Interviewer: The target is a leucine-rich repeat protein from Jannaschia aquimarina: MATYRQMTNPIQRELEWARQLDQSEKLERERRISEERAPETGARTEALRRINEAQSSNAQRIDLSGLRIDRIPSEIADLKRVLTVDLSGTQVKDLAPIAGMKALRSLNLRDTPVADLTPLADLHDLELLSLDGTSVLDITDIKI

The starting minibinder is: QKKKYLEIVLPPNEKIEDNLDDIVEKFAEKGYLLLFRFSGNTITIFIFPEDQEDYFEKFVKEMEKNKSKDDRIDIVIRRKR

Predicted complex (target, then binder):
Amino acid sequence: MATYRQMTNPIQRELEWARQLDQSEKLERERRISEERAPETGARTEALRRINEAQSSNAQRIDLSGLRIDRIPSEIADLKRVLTVDLSGTQVKDLAPIAGMKALRSLNLRDTPVADLTPLADLHDLELLSLDGTSVLDITDIKI
Amino acid sequence: QKKKYLEIVLPPNEKIEDNLDDIVEKFAEKGYLLLFRFSGNTITIFIFPEDQEDYFEKFVKEMEKNKSKDDRIDIVIRRKR
């Protein structure tokens, strides 16, 4: 039936969805929410896929730009041959996962909420750091 | 084996533009030389260790040679007294 397509139209459907508590509709609402936030369609799953592919191909660059992740997957530290990391347009704040990537030469943090650059203190090979659109207020603590 | 400089890219930033001398002084206290490039919608800061002074001088000359007319380059020489 066409009732399902009608629920993709906006505003009253949101009210109906939020208020309706019949058991069958509760199950359908939980399914829809799960699909909208599902890890397999989510940004973290895609980030892990790209990291695994970069590791398998011995890539020198990992591009996670535009992914709506708020944490860098810790698996990124396994990328021993990567020289360039692009995190632009993501929602990451904590750079701890890349602190051990000592070979890193280029890091793009454009349009992220990063403010603390302390994890970068030991990245002595770093040659390019893009901070436009970040919350960084003080660059004087960076060491090269 | 030793890198020559770090390049930092920032948006237009009143705090940086209004406080260049303070930023340069803080980096000079740590042993660094700074070159600022203001181009369109970006500020680029090049940070060189002070033991790379010869390379810094060549880099500055190359930047001045290649800048467009709309670019502003502020070369802030660390005090060498």
């Amino acid at each position: 039936m066409a009732t399902y397509r009608q629920m993709t139209n906006p505003i009253q459907r949101e009210l109906e969805w939020a208020r309706q508590l019949d058991q069958s509709e509760k199950l359908e609402r939980e399914r829809r929410i799960s699909e909208e936030r599902a890890p397999e369609t989510g940004a973290r799953t895609e980030a892990l896929r790209r990291i695994n592919e970069a590791q398998s191909s011995n890539a020198q660059r990992i591009d996670l730009s535009g992914l709506r992740i708020d944490r860098i997957p810790s698996e990124i530290a396994d990328l021993k041959r990567v020289l360039t990391v692009d995190l632009s347009g993501t929602q990451v704040k904590d750079l701890a996962p890349i602190a051990g990537m000592k070979a890193l030469r280029s890091l793009n943090l454009r349009d992220t909420p990063v403010a603390d650059l302390t994890p970068l203190a030991d990245l002595h090979d770093l040659e390019l750091l893009s901070l436009d659109g970040t919350s960084v207020l003080d660059i004087t603590d960076i060491k090269i | 084996q030793k890198k020559k400089y770090l390049e930092i890219v920032l948006p237009p930033n009143e705090k940086i533009e209004d406080n260049l001398d303070d930023i340069v002084e803080k980096f000079a206290e740590k042993g660094y030389l700074l070159l600022f490039r203001f181009s369109g919608n970006t500020i680029t800061i090049f940070i060189f260790p002070e033991d790379q002074e010869d390379y810094f001088e060549k880099f500055v000359k190359e930047m001045e040679k290649n800048k467009s007319k709309d670019d502003r380059i502020d070369i802030v020489i660390r005090r060498k007294r």

How does it sit?

Designer: Its first strand pairs with the target's backbone from Glu127 to Asp132. Binder Leu6 and Ile8 meet hydrophobic side chains alongside, while its first helix rests against target Ile139 and Thr140. Nothing here has been made or tested, so structures and outcomes alike are computed.

Interviewer: With phenylalanine in place of Leu10, does it bind more or less avidly?

Designer: Apparently neither; predicted binding is unchanged. Either side chain touches target Leu131 from the first strand, so the starting design remains the current lead.

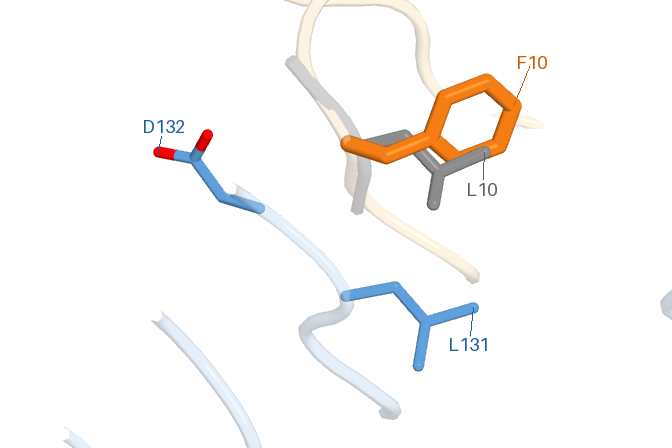
Phenylalanine in place of Leu10 near target Leu131 and Asp132, with the old side chain gray, the new orange and target residues blue. Each close-up shows one of several predicted models, with close polar atoms joined by dashes; the text follows the consensus of the predictions, so the two can differ.

Interviewer: Is combining alanine in place of Leu6, leucine in place of Lys30 and asparagine in place of Pro49 bad news?

Designer: Yes, predicted binding suffers, and no reliable pose emerges. Leu6 and Pro49 were touching target Ile144, and Lys30 was hydrogen-bonding to target Thr140. No single replacement can be blamed.

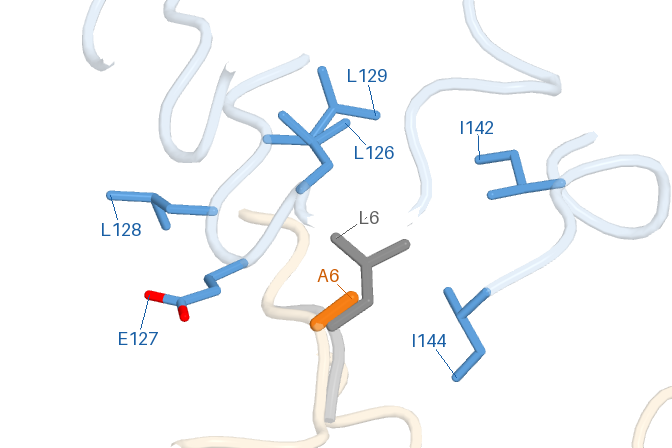
Alanine in place of Leu6, overlaid on the earlier pose near target Leu126 and Ile144.

Interviewer: If I introduce arginine in place of Lys3, aspartate in place of Glu7 and leucine in place of Phe27, does binding go down?

Designer: Yes, it is predicted to drop, and the placement becomes uncertain. The originals held the target at His124 and Leu126, along the paired strand, and at Ile139 and Thr140, respectively. Any could matter.

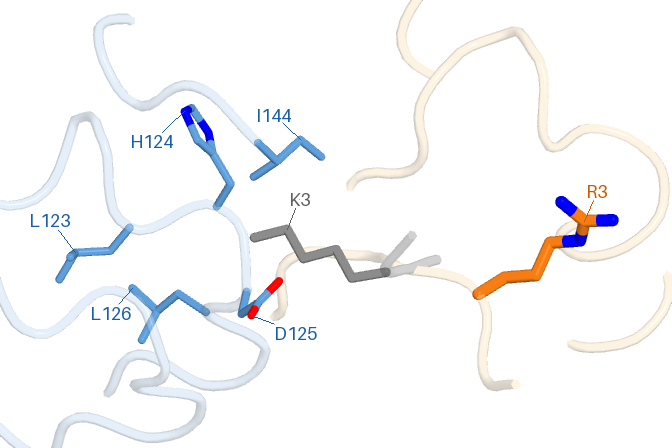
Arginine in place of Lys3, overlaid on the earlier pose near target His124 and Leu126.

Interviewer: True or false: lysine in place of Arg79 weakens binding.

Designer: False; it is predicted to bind better and becomes the current lead. The arginine has no lasting contact and this loop lysine only grazes target Thr3. The pose moves, but the contacts don't explain the gain.

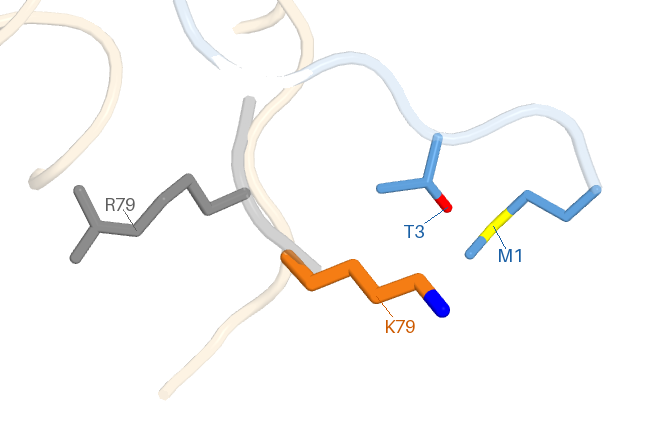
Lysine in place of Arg79 near target Met1 and Thr3.

Interviewer: Would I miss a better binder by skipping arginine in place of Glu7, leucine in place of Pro12 and arginine in place of Lys79, taken together?

Designer: No, that candidate is predicted to bind about the same. Arg7 preserves the strand's backbone bonds, while Leu12 loses proline's contact with target Asp132. Opposing effects could be cancelling, and the current lead stays.

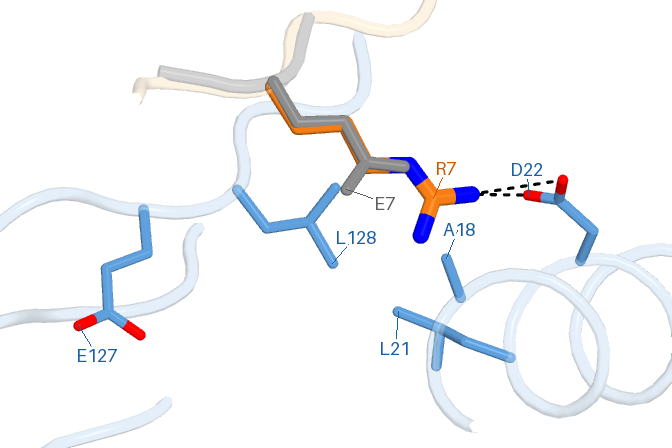
Arginine in place of Glu7 near target Glu127 and Leu128.

Interviewer: With asparagine in place of Pro11, does the binder retain less affinity?

Designer: No, it is predicted to hold more, making it the current lead. Just past the strand, proline was touching target Leu131; asparagine lies against Asp132 and hydrogen-bonds to Gly133's backbone. Binder Val9 also gains a backbone bond to Asp132, so the pairing probably tightens.

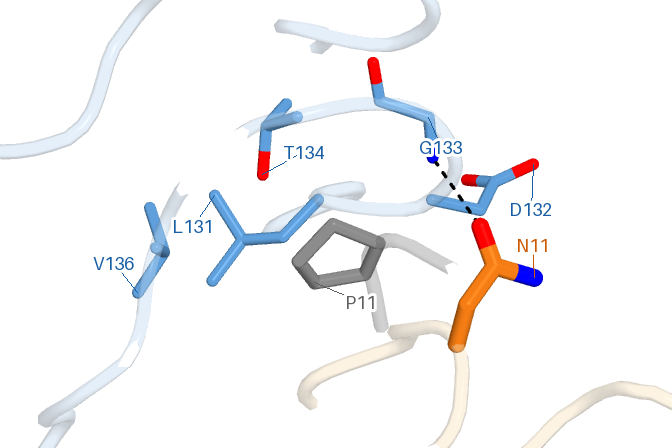
Asparagine in place of Pro11 near target Asp132 and Gly133.

Interviewer: Does arginine in place of Lys30 make binding more or less avid?

Designer: Neither, in the prediction, so it isn't kept. The helix lysine now only brushes target Thr140, and arginine hydrogen-bonds to that residue's backbone without evident benefit.

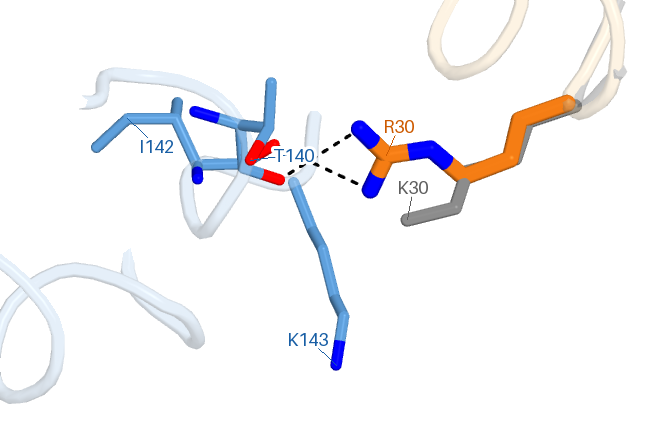
Arginine in place of Lys30 near target Thr140 and Ile142.

Interviewer: Is tyrosine in place of Glu7 bad news?

Designer: Yes, modelled binding suffers. The strand pairing survives and the ring reaches target Trp17, but the pose changes and binder Lys3 loses its bonds to target His124 and Leu126. That trade may be the cost.

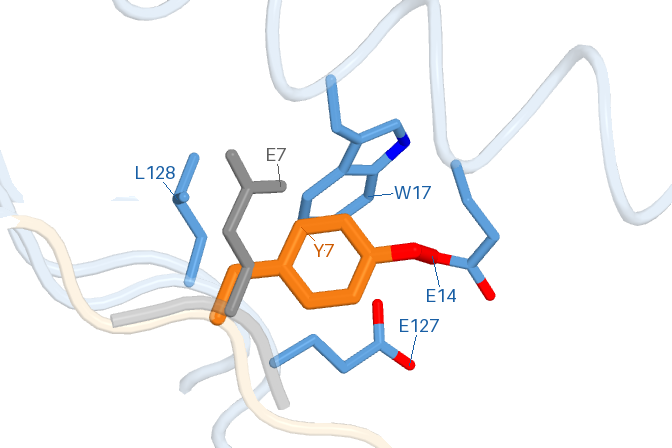
Tyrosine in place of Glu7 near target Trp17 and Leu128.

Interviewer: If I introduce histidine in place of Lys26, does binding fall?

Designer: No, it is expected to hold steady. Both rest against target Thr140 from the helix, suggesting that lysine's charge isn't essential. Lysine stays.

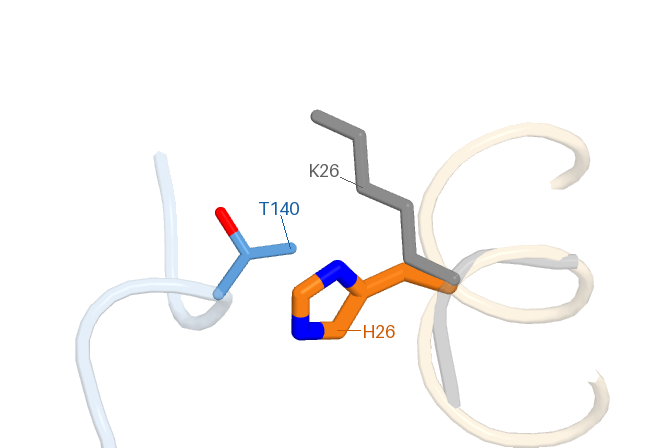
Histidine in place of Lys26 beside target Thr140.

Interviewer: True or false: with proline in place of Ile8, the binder falls behind the current lead.

Designer: True, predicted binding is far weaker, with no dependable pose. Isoleucine sits against target Leu131 and Ile139. Proline lacks both its reach and a backbone NH, and probably distorts the pairing strand.

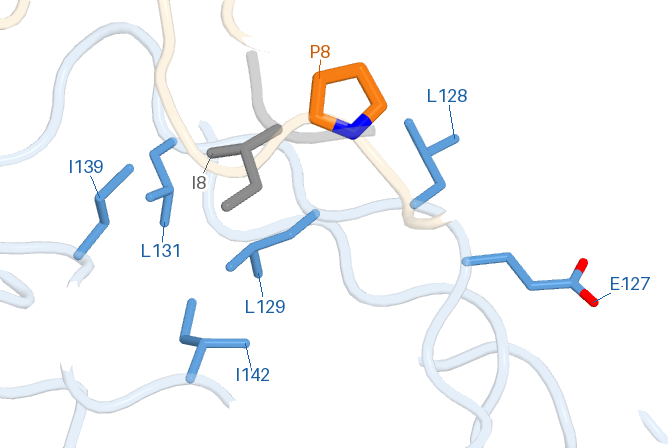
Proline in place of Ile8, overlaid on the earlier pose near target Leu131 and Ile139.

Interviewer: I'm tempted to drop isoleucine in place of Val9. Would I miss a better binder?

Designer: No, computed binding is about the same, so valine stays. Side-chain contact moves from target Asp132 to Leu128, but the backbone bonds persist. Both residues are beta-branched, which suits a strand.

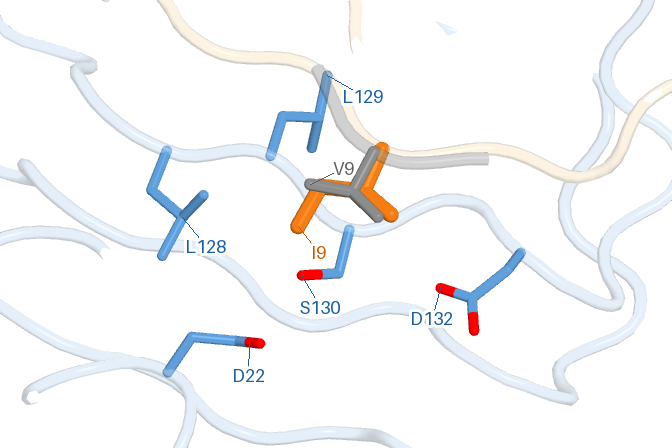
Isoleucine in place of Val9 near target Leu128 and Asp132.

Interviewer: With only aspartate in place of Glu7, is less affinity retained?

Designer: Yes, far less is predicted. It keeps the backbone bonds to target Glu127 and Leu129 and still touches Leu128, so contacts offer no explanation. Aspartate's poor fit to strands generally is one possibility.

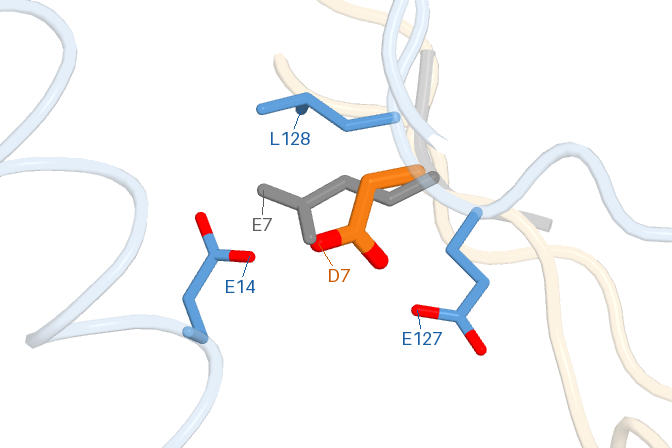
Aspartate in place of Glu7 near target Glu127 and Leu128.

Interviewer: With arginine in place of Tyr5, methionine in place of Ile16 and arginine in place of Lys30, is binding more or less avid?

Designer: More avid, the prediction suggests, and all three enter the current lead. Arg5 brushes more of the target than tyrosine did, Met16 keeps the contact with target Leu137, and Arg30 bonds to target Thr140. Binder Lys4 takes over from Lys3 at target His124, and binder Leu6 reaches target Ile142. Arg30 alone was neutral, so the gain presumably involves the others.

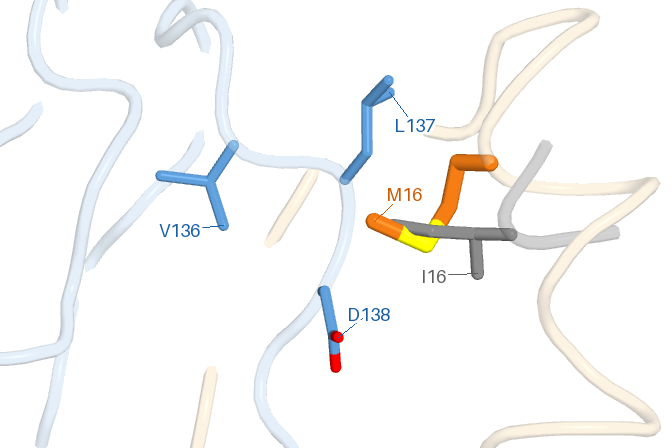
Methionine in place of Ile16 near target Val136 and Leu137.

Interviewer: Is glutamine in place of Arg30 bad news?

Designer: Yes, predicted binding weakens. The bond to target Thr140 disappears, and binder Lys4 loses its hold as the pose shifts. Since lysine and arginine performed alike, length or positive charge may be what counts.

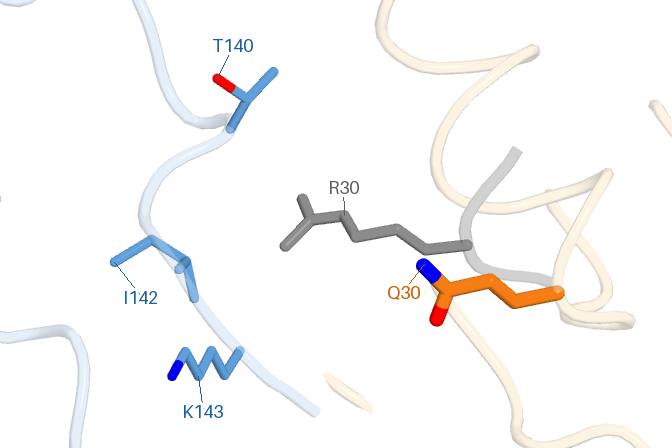
Glutamine in place of Arg30 near target Thr140 and Lys143.

Interviewer: If I introduce serine in place of Leu6, does binding go down?

Designer: Yes, sharply in the prediction. Leucine nestles among target Leu126, Leu128, Ile142 and Ile144. Serine adds a hydrogen bond to Leu126's backbone but is probably too small and polar to cover that greasy patch.

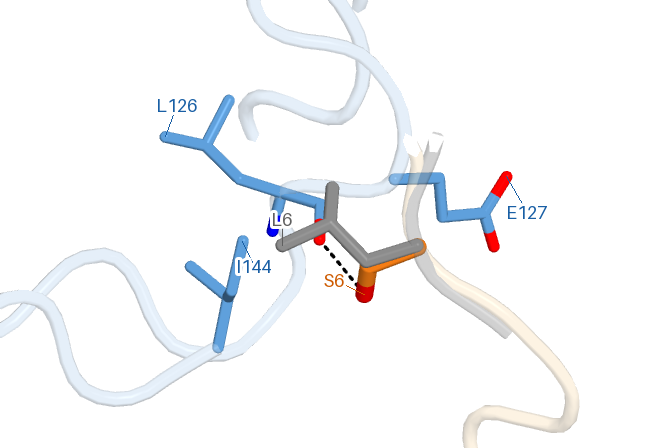
Serine in place of Leu6 near target Leu126 and Ile144.

Interviewer: True or false: alanine in place of Glu14 weakens binding.

Designer: False; it is predicted to bind just as well. Neither makes steady contact from this helix position, and glutamate stays.

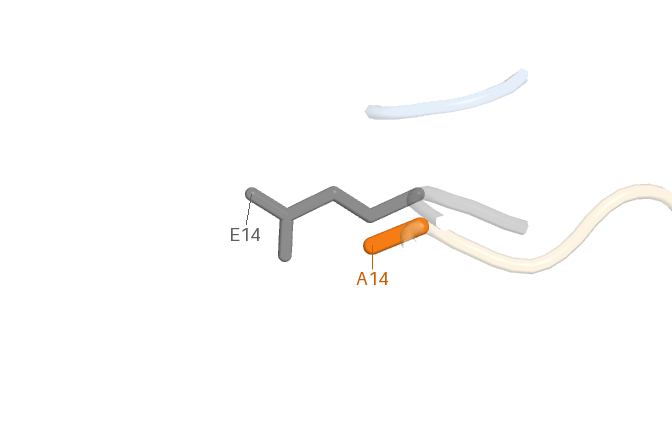
Alanine in place of Glu14, with no target residue near enough to draw.

Interviewer: Would skipping phenylalanine in place of Arg72 mean missing a better binder?

Designer: No, modelled binding is much the same. Neither loop residue holds on to the target, so the current lead stands.

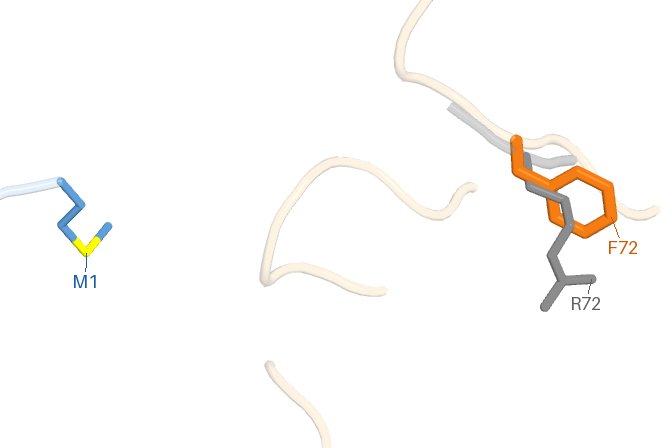
Phenylalanine in place of Arg72, shown with target Met1.

Interviewer: With lysine in place of Glu14, does the binder retain less affinity?

Designer: No, it is expected to retain the same. Reversing the charge creates no lasting contact, and glutamate again stays.

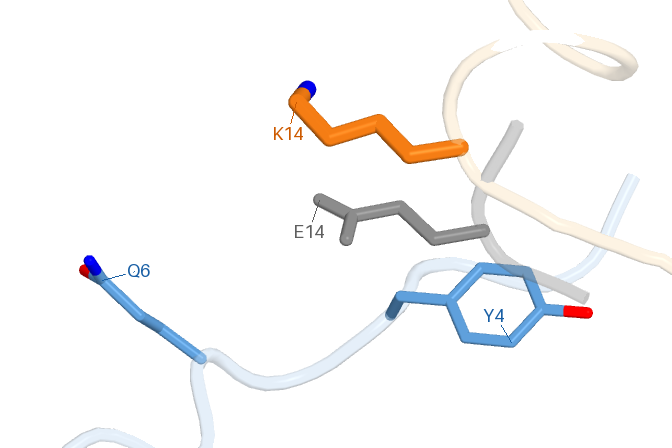
Lysine in place of Glu14, shown with target Tyr4 and Gln6.

Interviewer: With leucine in place of Ala28, does it bind more or less avidly?

Designer: More avidly, by prediction, and the replacement is kept. Alanine has no steady contact, whereas leucine reaches from the helix to target Tyr4, plausibly burying more hydrophobic surface. The pose also adjusts, bringing binder Ile47 onto target Ile144 and taking binder Met16 off target Leu137.

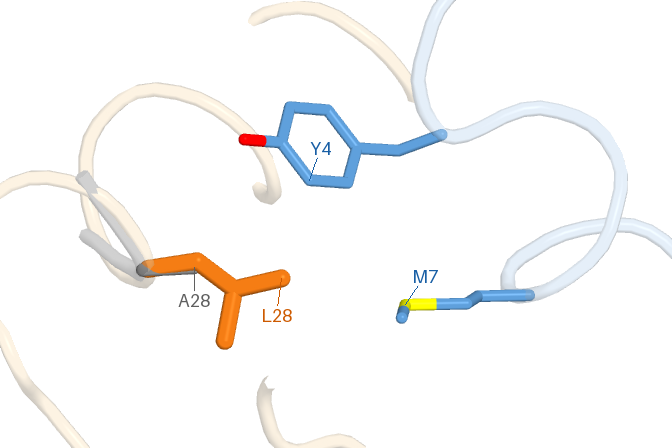
Leucine in place of Ala28 near target Tyr4 and Met7.

Interviewer: Which design comes out best overall?

Designer: That candidate, with a confidently modelled interface and far better predicted binding than the start. It carries Arg5, Asn11, Met16, Leu28, Arg30 and Lys79: QKKKRLEIVLNPNEKMEDNLDDIVEKFLERGYLLLFRFSGNTITIFIFPEDQEDYFEKFVKEMEKNKSKDDRIDIVIRKKR

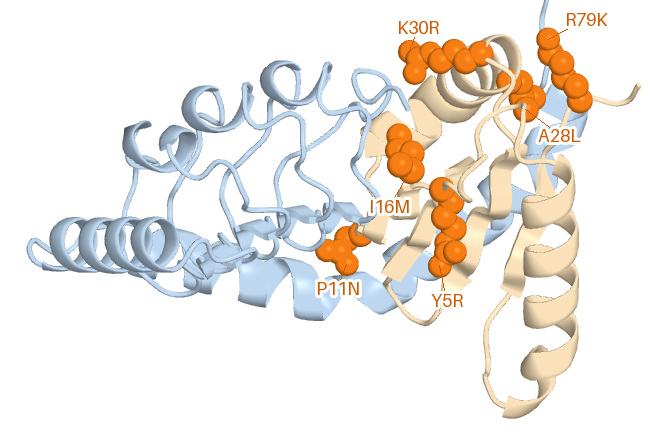
The final complex, target pale blue and binder pale orange, with side chains that differ from the start as orange spheres.

Interviewer: So what does this target want from a binder?

Designer: The predictions favor a strand at binder positions 6 to 9, paired with the target's backbone and carrying large aliphatic side chains at 6 and 8. They also favor asparagine at 11 to bond with target Gly133, a long basic residue at 30 near target Thr140, and leucine at 28 against target Tyr4.

In the final model, binder Leu20, Phe36, Phe38, Ile75 and Ile77 also cover the target's helix around Ile11 and Leu15, though no candidate varies them. Binder Glu14 pairs with target Arg19 there, despite its earlier tolerance of change.

Binder positions 10, 26 and 72 accept the alternatives tried, as does 9 with isoleucine. The predictions argue against serine at 6, aspartate or tyrosine at 7, proline at 8 and glutamine at 30.